User: Which surface of bacterial large ribosomal subunit protein bL28 does this nanobody cover?
Target: MSRKCAVTGKGVQTGNNVSHANNKSRRRWLPNLQETSLLSDTLGRMVRLRLSTNGIRTIEHKGGLDAALLDIPDARLNQDARRVKKQIQKAIEAKKATA
Starting nanobody: QVQLQESGGGLVQAGGSLRLSCAASGRTSSINLMGWFRQAPGKEREFVAAIQLRTDRTNYADSVKGRFTISRDNAKNTVYLQMNSLKPEDTAVYYCAADVPSYRPGDGIYWGQGTQVTVSS

Here is the predicted structure of the unmutated complex.
């Protein structure tokens, strides 16, 4: 089900990753995905997402979960990450409505 | 497996300070993030502060920014929460949490038993 990194979209994608050791290129190339907790200041809680190492580093480079999800296009996000992004956007809009 | 032990809670007057500690033991080299959450009576558990151990990046809830500081001991997997200018609204059980990335869904989050902080007016 969650076979894609939440923020890079890597996982079950088209095409083979052909390598010098052709034997292994017959299998799908999947990044190692780990369930990782990340903090959302906007939501005030931990959020669990399945991420590759590259996905985790992407979030770090973008300044945390909230900033990363707001910056990454929805097309690159998996369903779980899109849901979290929407929650973050809704919370930001709610804060604006009270200003 | 990771075990967490909080300490430093207690009763303090408003405007006072407390320092909470959370010592991690077990397979601590895999910990990605450590932090503090709190739960007041009749309320849901809420985020207080966290530090990402790889980068030392910190995050704080808006309600505690400028008053609380999270830090860690480089030689030990121990995190601290320095709580200054305490308010009665800070009264809660404070829980230490640690995240270890895991291939198994629902695994990899560890919680301490909690330590009571009571701020009297």
């Amino acid at each position: 089900m969650s076979r894609k990194c939440a923020v890079t979209g890597k996982g079950v994608q088209t095409g083979n990753n052909v390598s010098h050791a052709n034997n292994k290129s017959r299998r799908r190339w999947l990044p190692n995905l780990q369930e990782t907790s990340l903090l959302s200041d906007t939501l005030g809680r931990m959020v669990r997402l399945r991420l590759s190492t590259n996905g985790i580093r992407t979030i770090e480079h973008k300044g945390g979960l909230d900033a990363a999800l707001l910056d990454i296009p929805d097309a690159r996000l998996n369903q779980d990450a899109r849901r979290v992004k929407k929650q973050i956007q809704k919370a930001i809009e709610a804060k604006k409505a009270t200003a | 497996q990771v075990q967490l032990q909080e300490s430093g809670g207690g009763l303090v007057q408003a405007g006072g300070s407390l320092r909470l500690s959370c010592a991690a033991s077990g397979r601590t080299s895999s910990i990605n993030l450590m932090g503090w959450f709190r739960q007041a009576p009749g309320k849901e558990r809420e985020f207080v502060a966290a530090i990402q151990l790889r980068t030392d990046r910190t995050n704080y809830a808006d309600s505690v920014k400028g008053r609380f500081t999270i830090s860690r001991d480089n030689a030990k997997n121990t995190v601290y929460l320095q709580m200054n200018s305490l308010k009665p609204e800070d009264t809660a059980v404070y829980y230490c949490a640690a995240d270890v990335p895991s291939y198994r869904p629902g695994d990899g989050i560890y919680w301490g038993q909690g330590t009571q902080v009571t701020v009297s007016s």

Reply: It lies across the target's strands around Ser37, Leu39, Met46 and Arg48, and reaches the helix bearing Glu60. Numbering runs sequentially along each chain, without an antibody scheme. Every structure and outcome here comes from prediction, and no binding has been measured.

User: What does D99L in CDR3 do?

Reply: Predicted binding is reduced relative to the starting design, our incumbent. The binder's Asp99 hydrogen-bonds to both the side chain and backbone of target Ser37. Leucine's side chain can do neither, which may be why the mutant has no reliable pose.

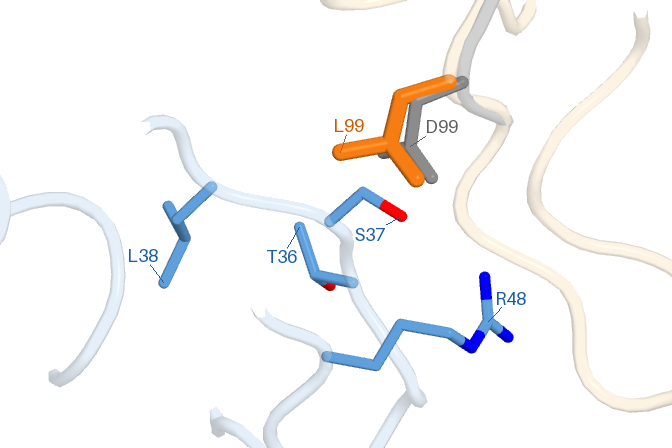
D99L overlaid on the incumbent's pose near target Ser37 and Arg48, with the old side chain gray, the new one orange and target residues blue. Each close-up shows one of several predicted models, with close polar atoms joined by dashes; some don't hold up in repeat predictions, and the text doesn't count them.

User: And Q52R and R57T in CDR2, with D99M?

Reply: That mutant comes out behind in the prediction. In the incumbent, Gln52 rests against target Glu60, Arg57 bonds to the backbone of target Gly63, and Asp99 holds target Ser37. With all three replaced, the placement is uncertain and no single change can be blamed.

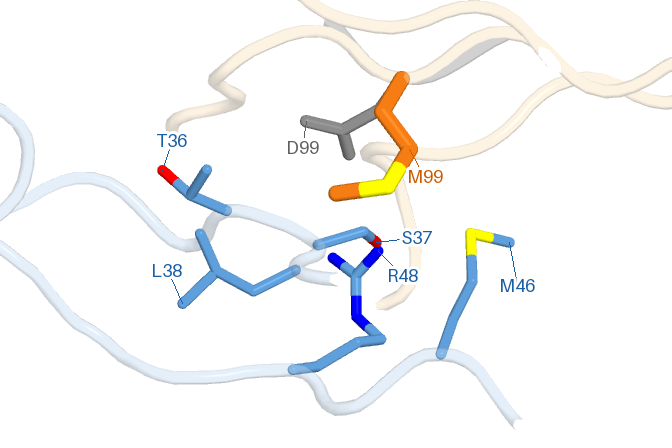
D99M overlaid on the incumbent's pose near target Ser37, Met46 and Arg48.

User: What about R54P in CDR2?

Reply: Predicted binding is essentially unchanged, so the incumbent stays. The binder's Arg54 forms a salt bridge with target Glu60 but also sits near the positive target Arg57. Proline makes no lasting contact, so perhaps an attraction and a repulsion disappear together.

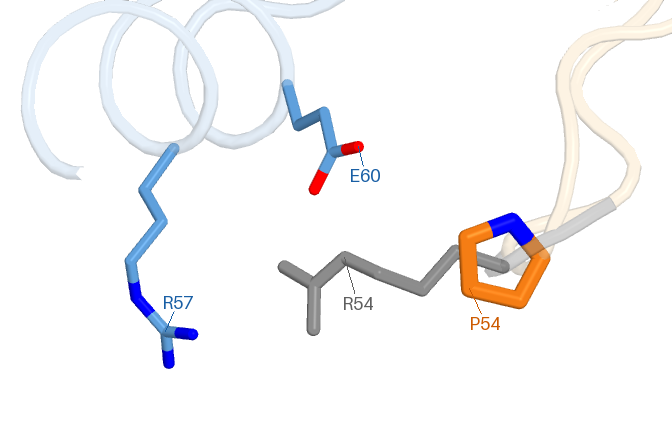
R54P beside target Arg57 and Glu60.

User: How does N32L in CDR1 fare with N59E in CDR2?

Reply: The pair gives a predicted loss. The binder's Asn32 only grazes target Thr36 and Ser37, while its Asn59 hydrogen-bonds to target Asp41. Glutamate could repel that aspartate, though no dependable pose confirms it, and the leucine may also contribute.

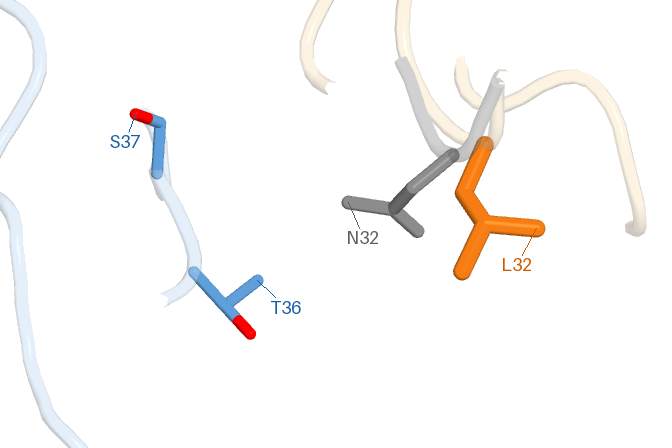
N32L overlaid on the incumbent's pose near target Thr36 and Ser37.

User: What happens with A97S and D99W in CDR3?

Reply: Predicted affinity is lower, and the pose is unresolved. The binder's Ala97 has no consistent target contact, so suspicion falls on the bulky tryptophan replacing aspartate at target Ser37, although the changes are not separated.

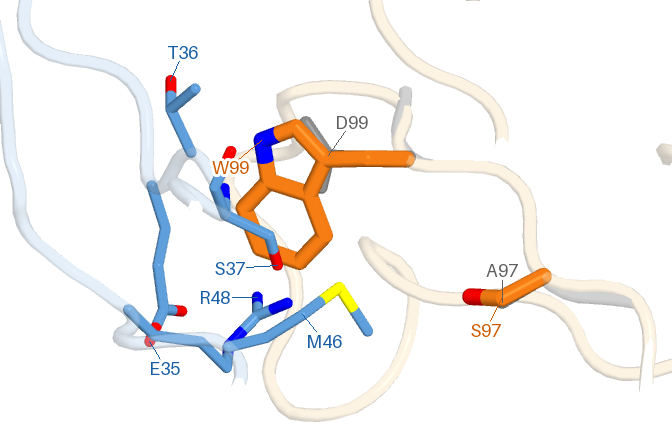
D99W and A97S overlaid on the incumbent's pose near target Ser37, Met46 and Arg48.

User: And A50Y in CDR2, with D99E and S102N in CDR3?

Reply: Predicted binding is weaker, with no convincing pose. The binder's Ala50 lies against target Leu39, and its Ser102 pairs backbone to backbone with target Glu35. Tyrosine may crowd the leucine, and glutamate, though still acidic, may be too long for Asp99's bonds to target Ser37.

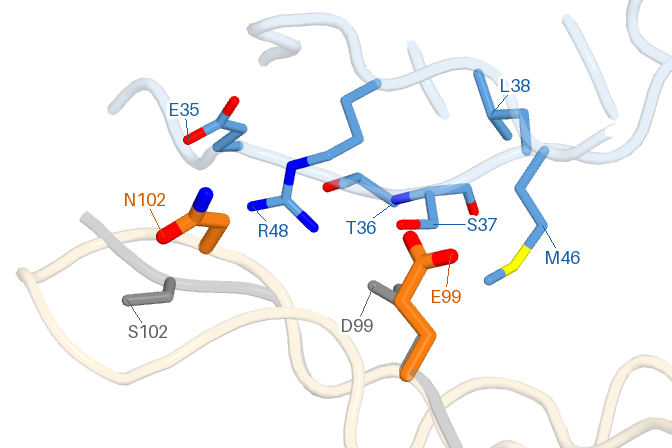
D99E and S102N overlaid on the incumbent's pose near target Glu35, Ser37 and Arg48.

User: What does D99Y do alone?

Reply: It brings a predicted loss and cannot be placed with confidence. Tyrosine can hydrogen-bond, but its hydroxyl sits at the far end of a large ring. The site at target Ser37 seems to suit a short acid.

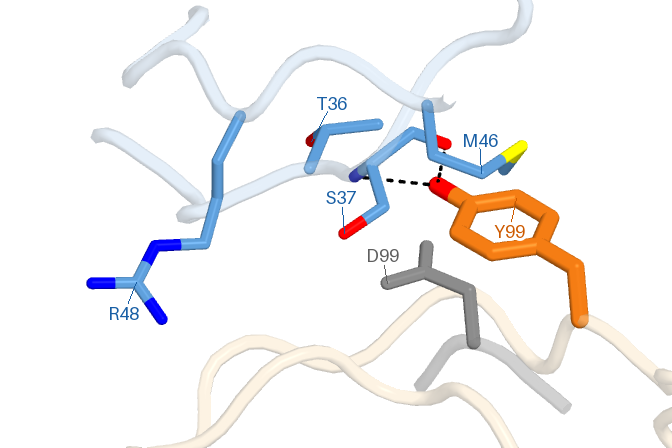
D99Y near target Thr36, Ser37, Met46 and Arg48.

User: How about A50R with N59F?

Reply: Predicted binding is reduced. Both changes add bulk where the binder's Ala50 and Asn59 meet target Leu39 and Asp41, and phenylalanine cannot keep the hydrogen bond to Asp41. Crowding is plausible, but the pose is too uncertain to show it.

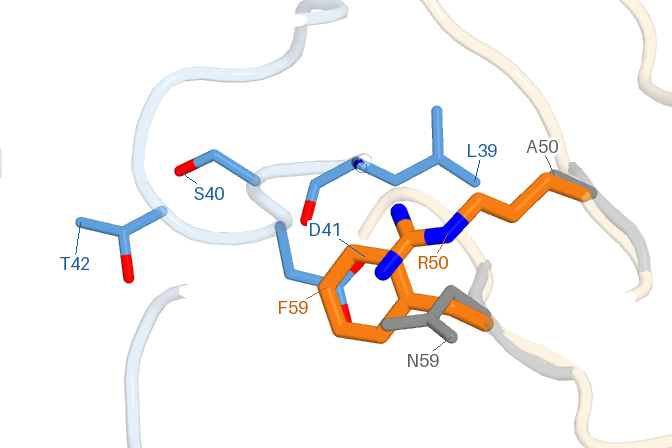
N59F and A50R overlaid on the incumbent's pose near target Leu39, Ser40 and Asp41.

User: What of L33R in CDR1, R54P, and R104T in CDR3?

Reply: This mutant falls behind in the prediction and has no settled pose. R54P alone is neutral, and the binder's Arg104 only brushes target Glu35. The likeliest cause is therefore L33R, which puts a charge into a hydrophobic contact with target Leu39.

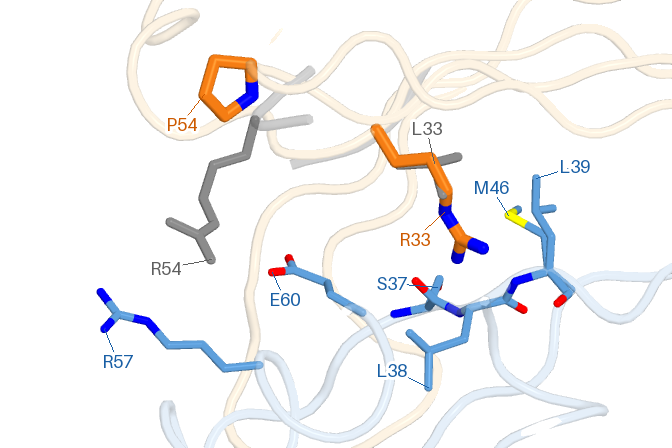
L33R and R54P overlaid on the incumbent's pose near target Leu39, Met46, Arg57 and Glu60.

User: What do N59S and the CDR3 change D107E give?

Reply: A large predicted gain, and this mutant becomes the incumbent. The binder's Ser59 gives up asparagine's bond to target Asp41, instead touching Leu39 and bonding to the backbone of Ser40. Its Glu107 keeps the backbone bond to target Arg48. Binder Phe47 also gains target Met46, and binder Arg57 gains target Gly64. The smaller serine may let the surfaces settle closer, but this pair alone cannot assign credit.

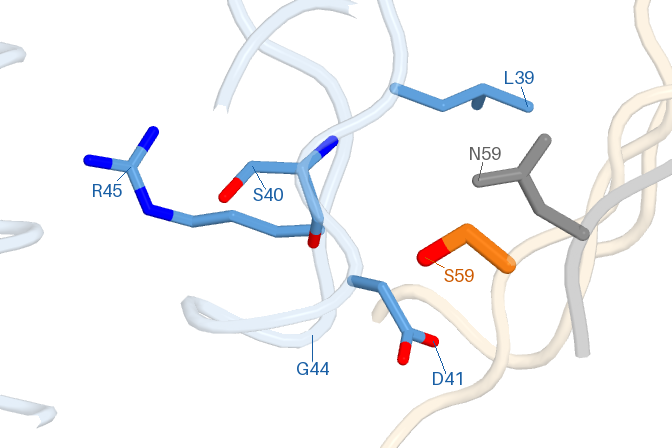
N59S near target Leu39, Ser40 and Asp41.

User: And T58I in CDR2, with Y103P and I109M in CDR3?

Reply: Predicted binding is improved, so all three carry forward. The binder's Tyr103 lies against target Asn32, Leu33 and Gln34, whereas Pro103 makes a backbone hydrogen bond to target Arg50, perhaps while stiffening the loop. Binder Met109 reaches target Met46 as well as Arg48, and Phe47 gains contact with target Leu39. Binder position 58 stays marginal to the interface. Which change matters most is unknown.

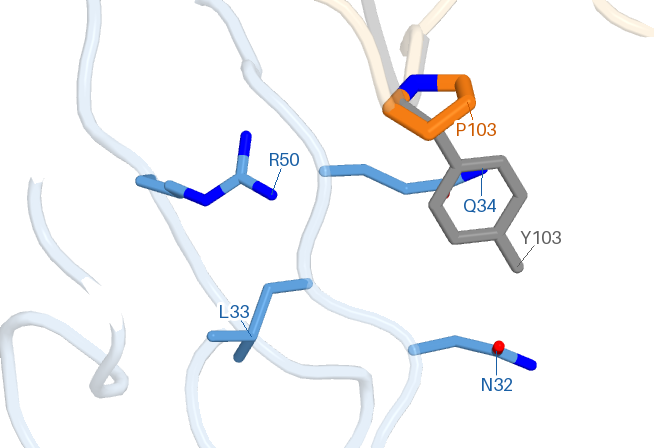
Y103P near target Asn32, Leu33, Gln34 and Arg50.

User: What does R57T do by itself?

Reply: Predicted affinity is much lower. The binder's Arg57 reaches the target loop at Gly63 and Gly64 and hydrogen-bonds to the Gly63 backbone. Threonine merely skims target Leu39, and is probably too short to reach that loop.

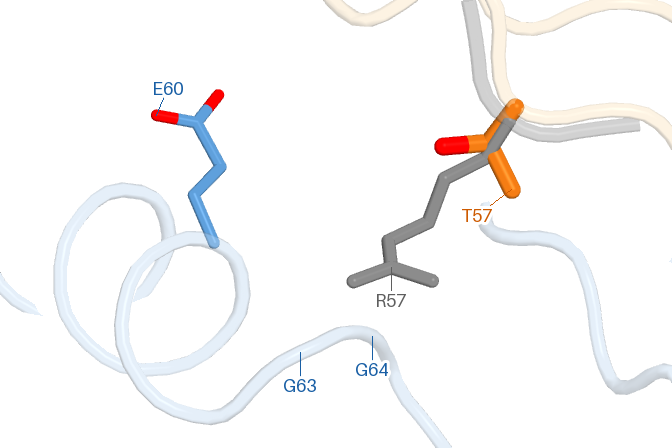
R57T near target Glu60, Gly63 and Gly64.

User: And S59N, restoring the original residue?

Reply: The predicted loss is large. Both residues touch target Leu39, but in this incumbent serine bonds to the backbone of target Asp41, while asparagine bonds to its side chain. A small residue that fits near the backbone seems preferred. Since Glu107 remains, this also points to serine as a major part of the earlier gain.

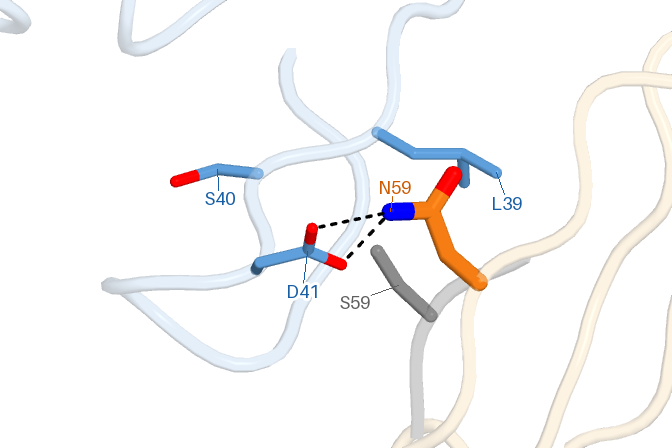
S59N near target Leu39, Ser40 and Asp41.

User: What about Q52E?

Reply: Predicted binding is stronger, making this the incumbent. The binder's Gln52 by now only grazes target Ser37, Leu38 and Leu39. Glutamate lies against Leu39 and hydrogen-bonds to its backbone, plausibly because a carboxylate is a good acceptor for a backbone NH. The gain comes despite binder Leu33 losing contact with target Met46.

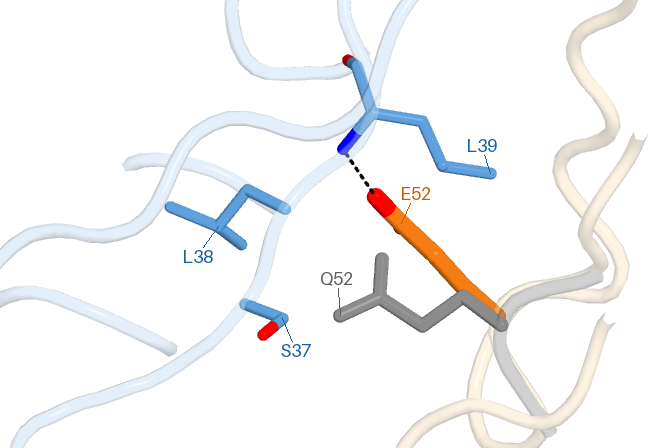
Q52E near target Ser37, Leu38 and Leu39.

User: How does S59D fare?

Reply: It comes out far behind in the prediction. The binder's Ser59 nestles against target Leu39, while the mutant has no trustworthy pose. Aspartate is larger, like asparagine, and brings a negative charge near target Asp41, so both size and repulsion may count.

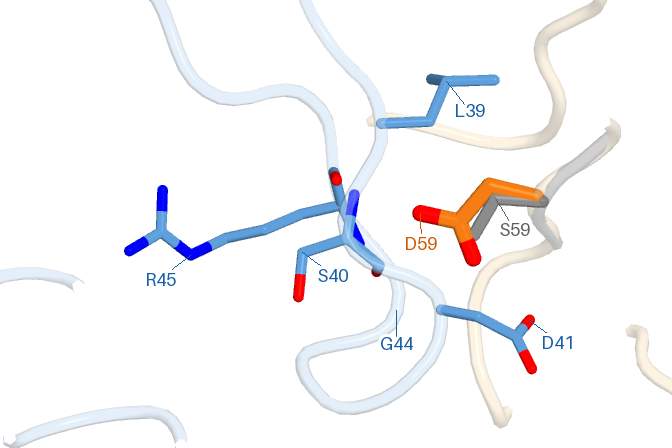
S59D overlaid on the incumbent's pose near target Leu39, Ser40 and Asp41.

User: And R54H?

Reply: Predicted binding is weaker. Histidine loses arginine's salt bridge to target Glu60 and its packing against target Arg57 and Glu60, although binder Leu33 regains target Met46. Proline also loses the bridge, without penalty in the starting design, so the contacts do not fully explain this. The surrounding changes may matter.

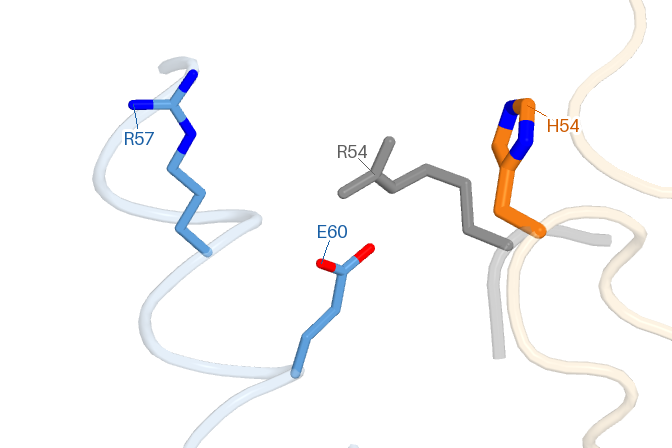
R54H beside target Arg57 and Glu60.

User: What happens with L33I, I58T and S102P?

Reply: Predicted binding is greatly reduced. The binder's Ile33 adds target Leu38 and Met46 to its contacts, and position 58 stays peripheral. But Pro102 loses serine's backbone bond to target Glu35, binder Asp99 loses the backbone of target Ser37, and Pro101 and Phe47 leave target Gln34 and Leu39, respectively. Proline has no backbone NH and could disrupt CDR3's pairing with the strand, though no mutant isolates it.

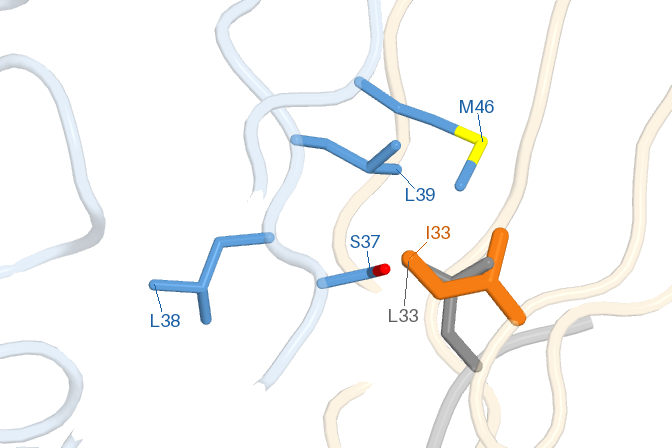
L33I near target Ser37, Leu38, Leu39 and Met46.

User: Which design is best overall?

Reply: The one carrying Q52E, T58I, N59S, Y103P, D107E and I109M. Its predicted binding is far stronger than the start's, and its interface is modelled with confidence.
Final nanobody: QVQLQESGGGLVQAGGSLRLSCAASGRTSSINLMGWFRQAPGKEREFVAAIELRTDRISYADSVKGRFTISRDNAKNTVYLQMNSLKPEDTAVYYCAADVPSPRPGEGMYWGQGTQVTVSS

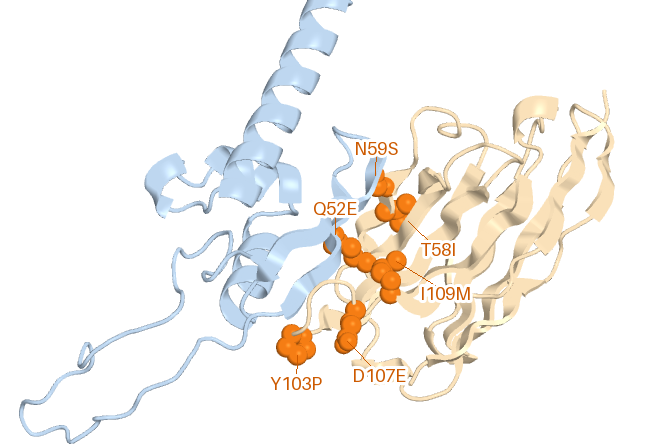
The final complex, with the target pale blue, the binder pale orange and side chains that differ from the start as orange spheres.

User: So what does this target want from a binder?

Reply: The predictions favor hydrogen bonds to its exposed backbone, arranged around a hydrophobic patch. On the binder, that means a short acid at 99 for target Ser37, glutamate at 52 for the Leu39 backbone, a small serine at 59 beside Leu39, and a long arginine at 57 for Gly63. Binder Ser102 keeps the backbone pairing with target Glu35, and Arg54 is preferred to histidine at target Glu60.

The binder's Leu33, Phe37, Phe47, Ala50 and Met109 cover target Leu39 and Met46. Ile58, Pro103, Glu107 and Met109 belong to the favored design, but their individual worth is unknown.

The predictions argue against replacing binder Asp99, shortening its Arg57, or putting a larger or acidic residue at 59. Less firmly, since those changes come only in combinations, they disfavor bulk at 50, charge at 33 and proline at 102.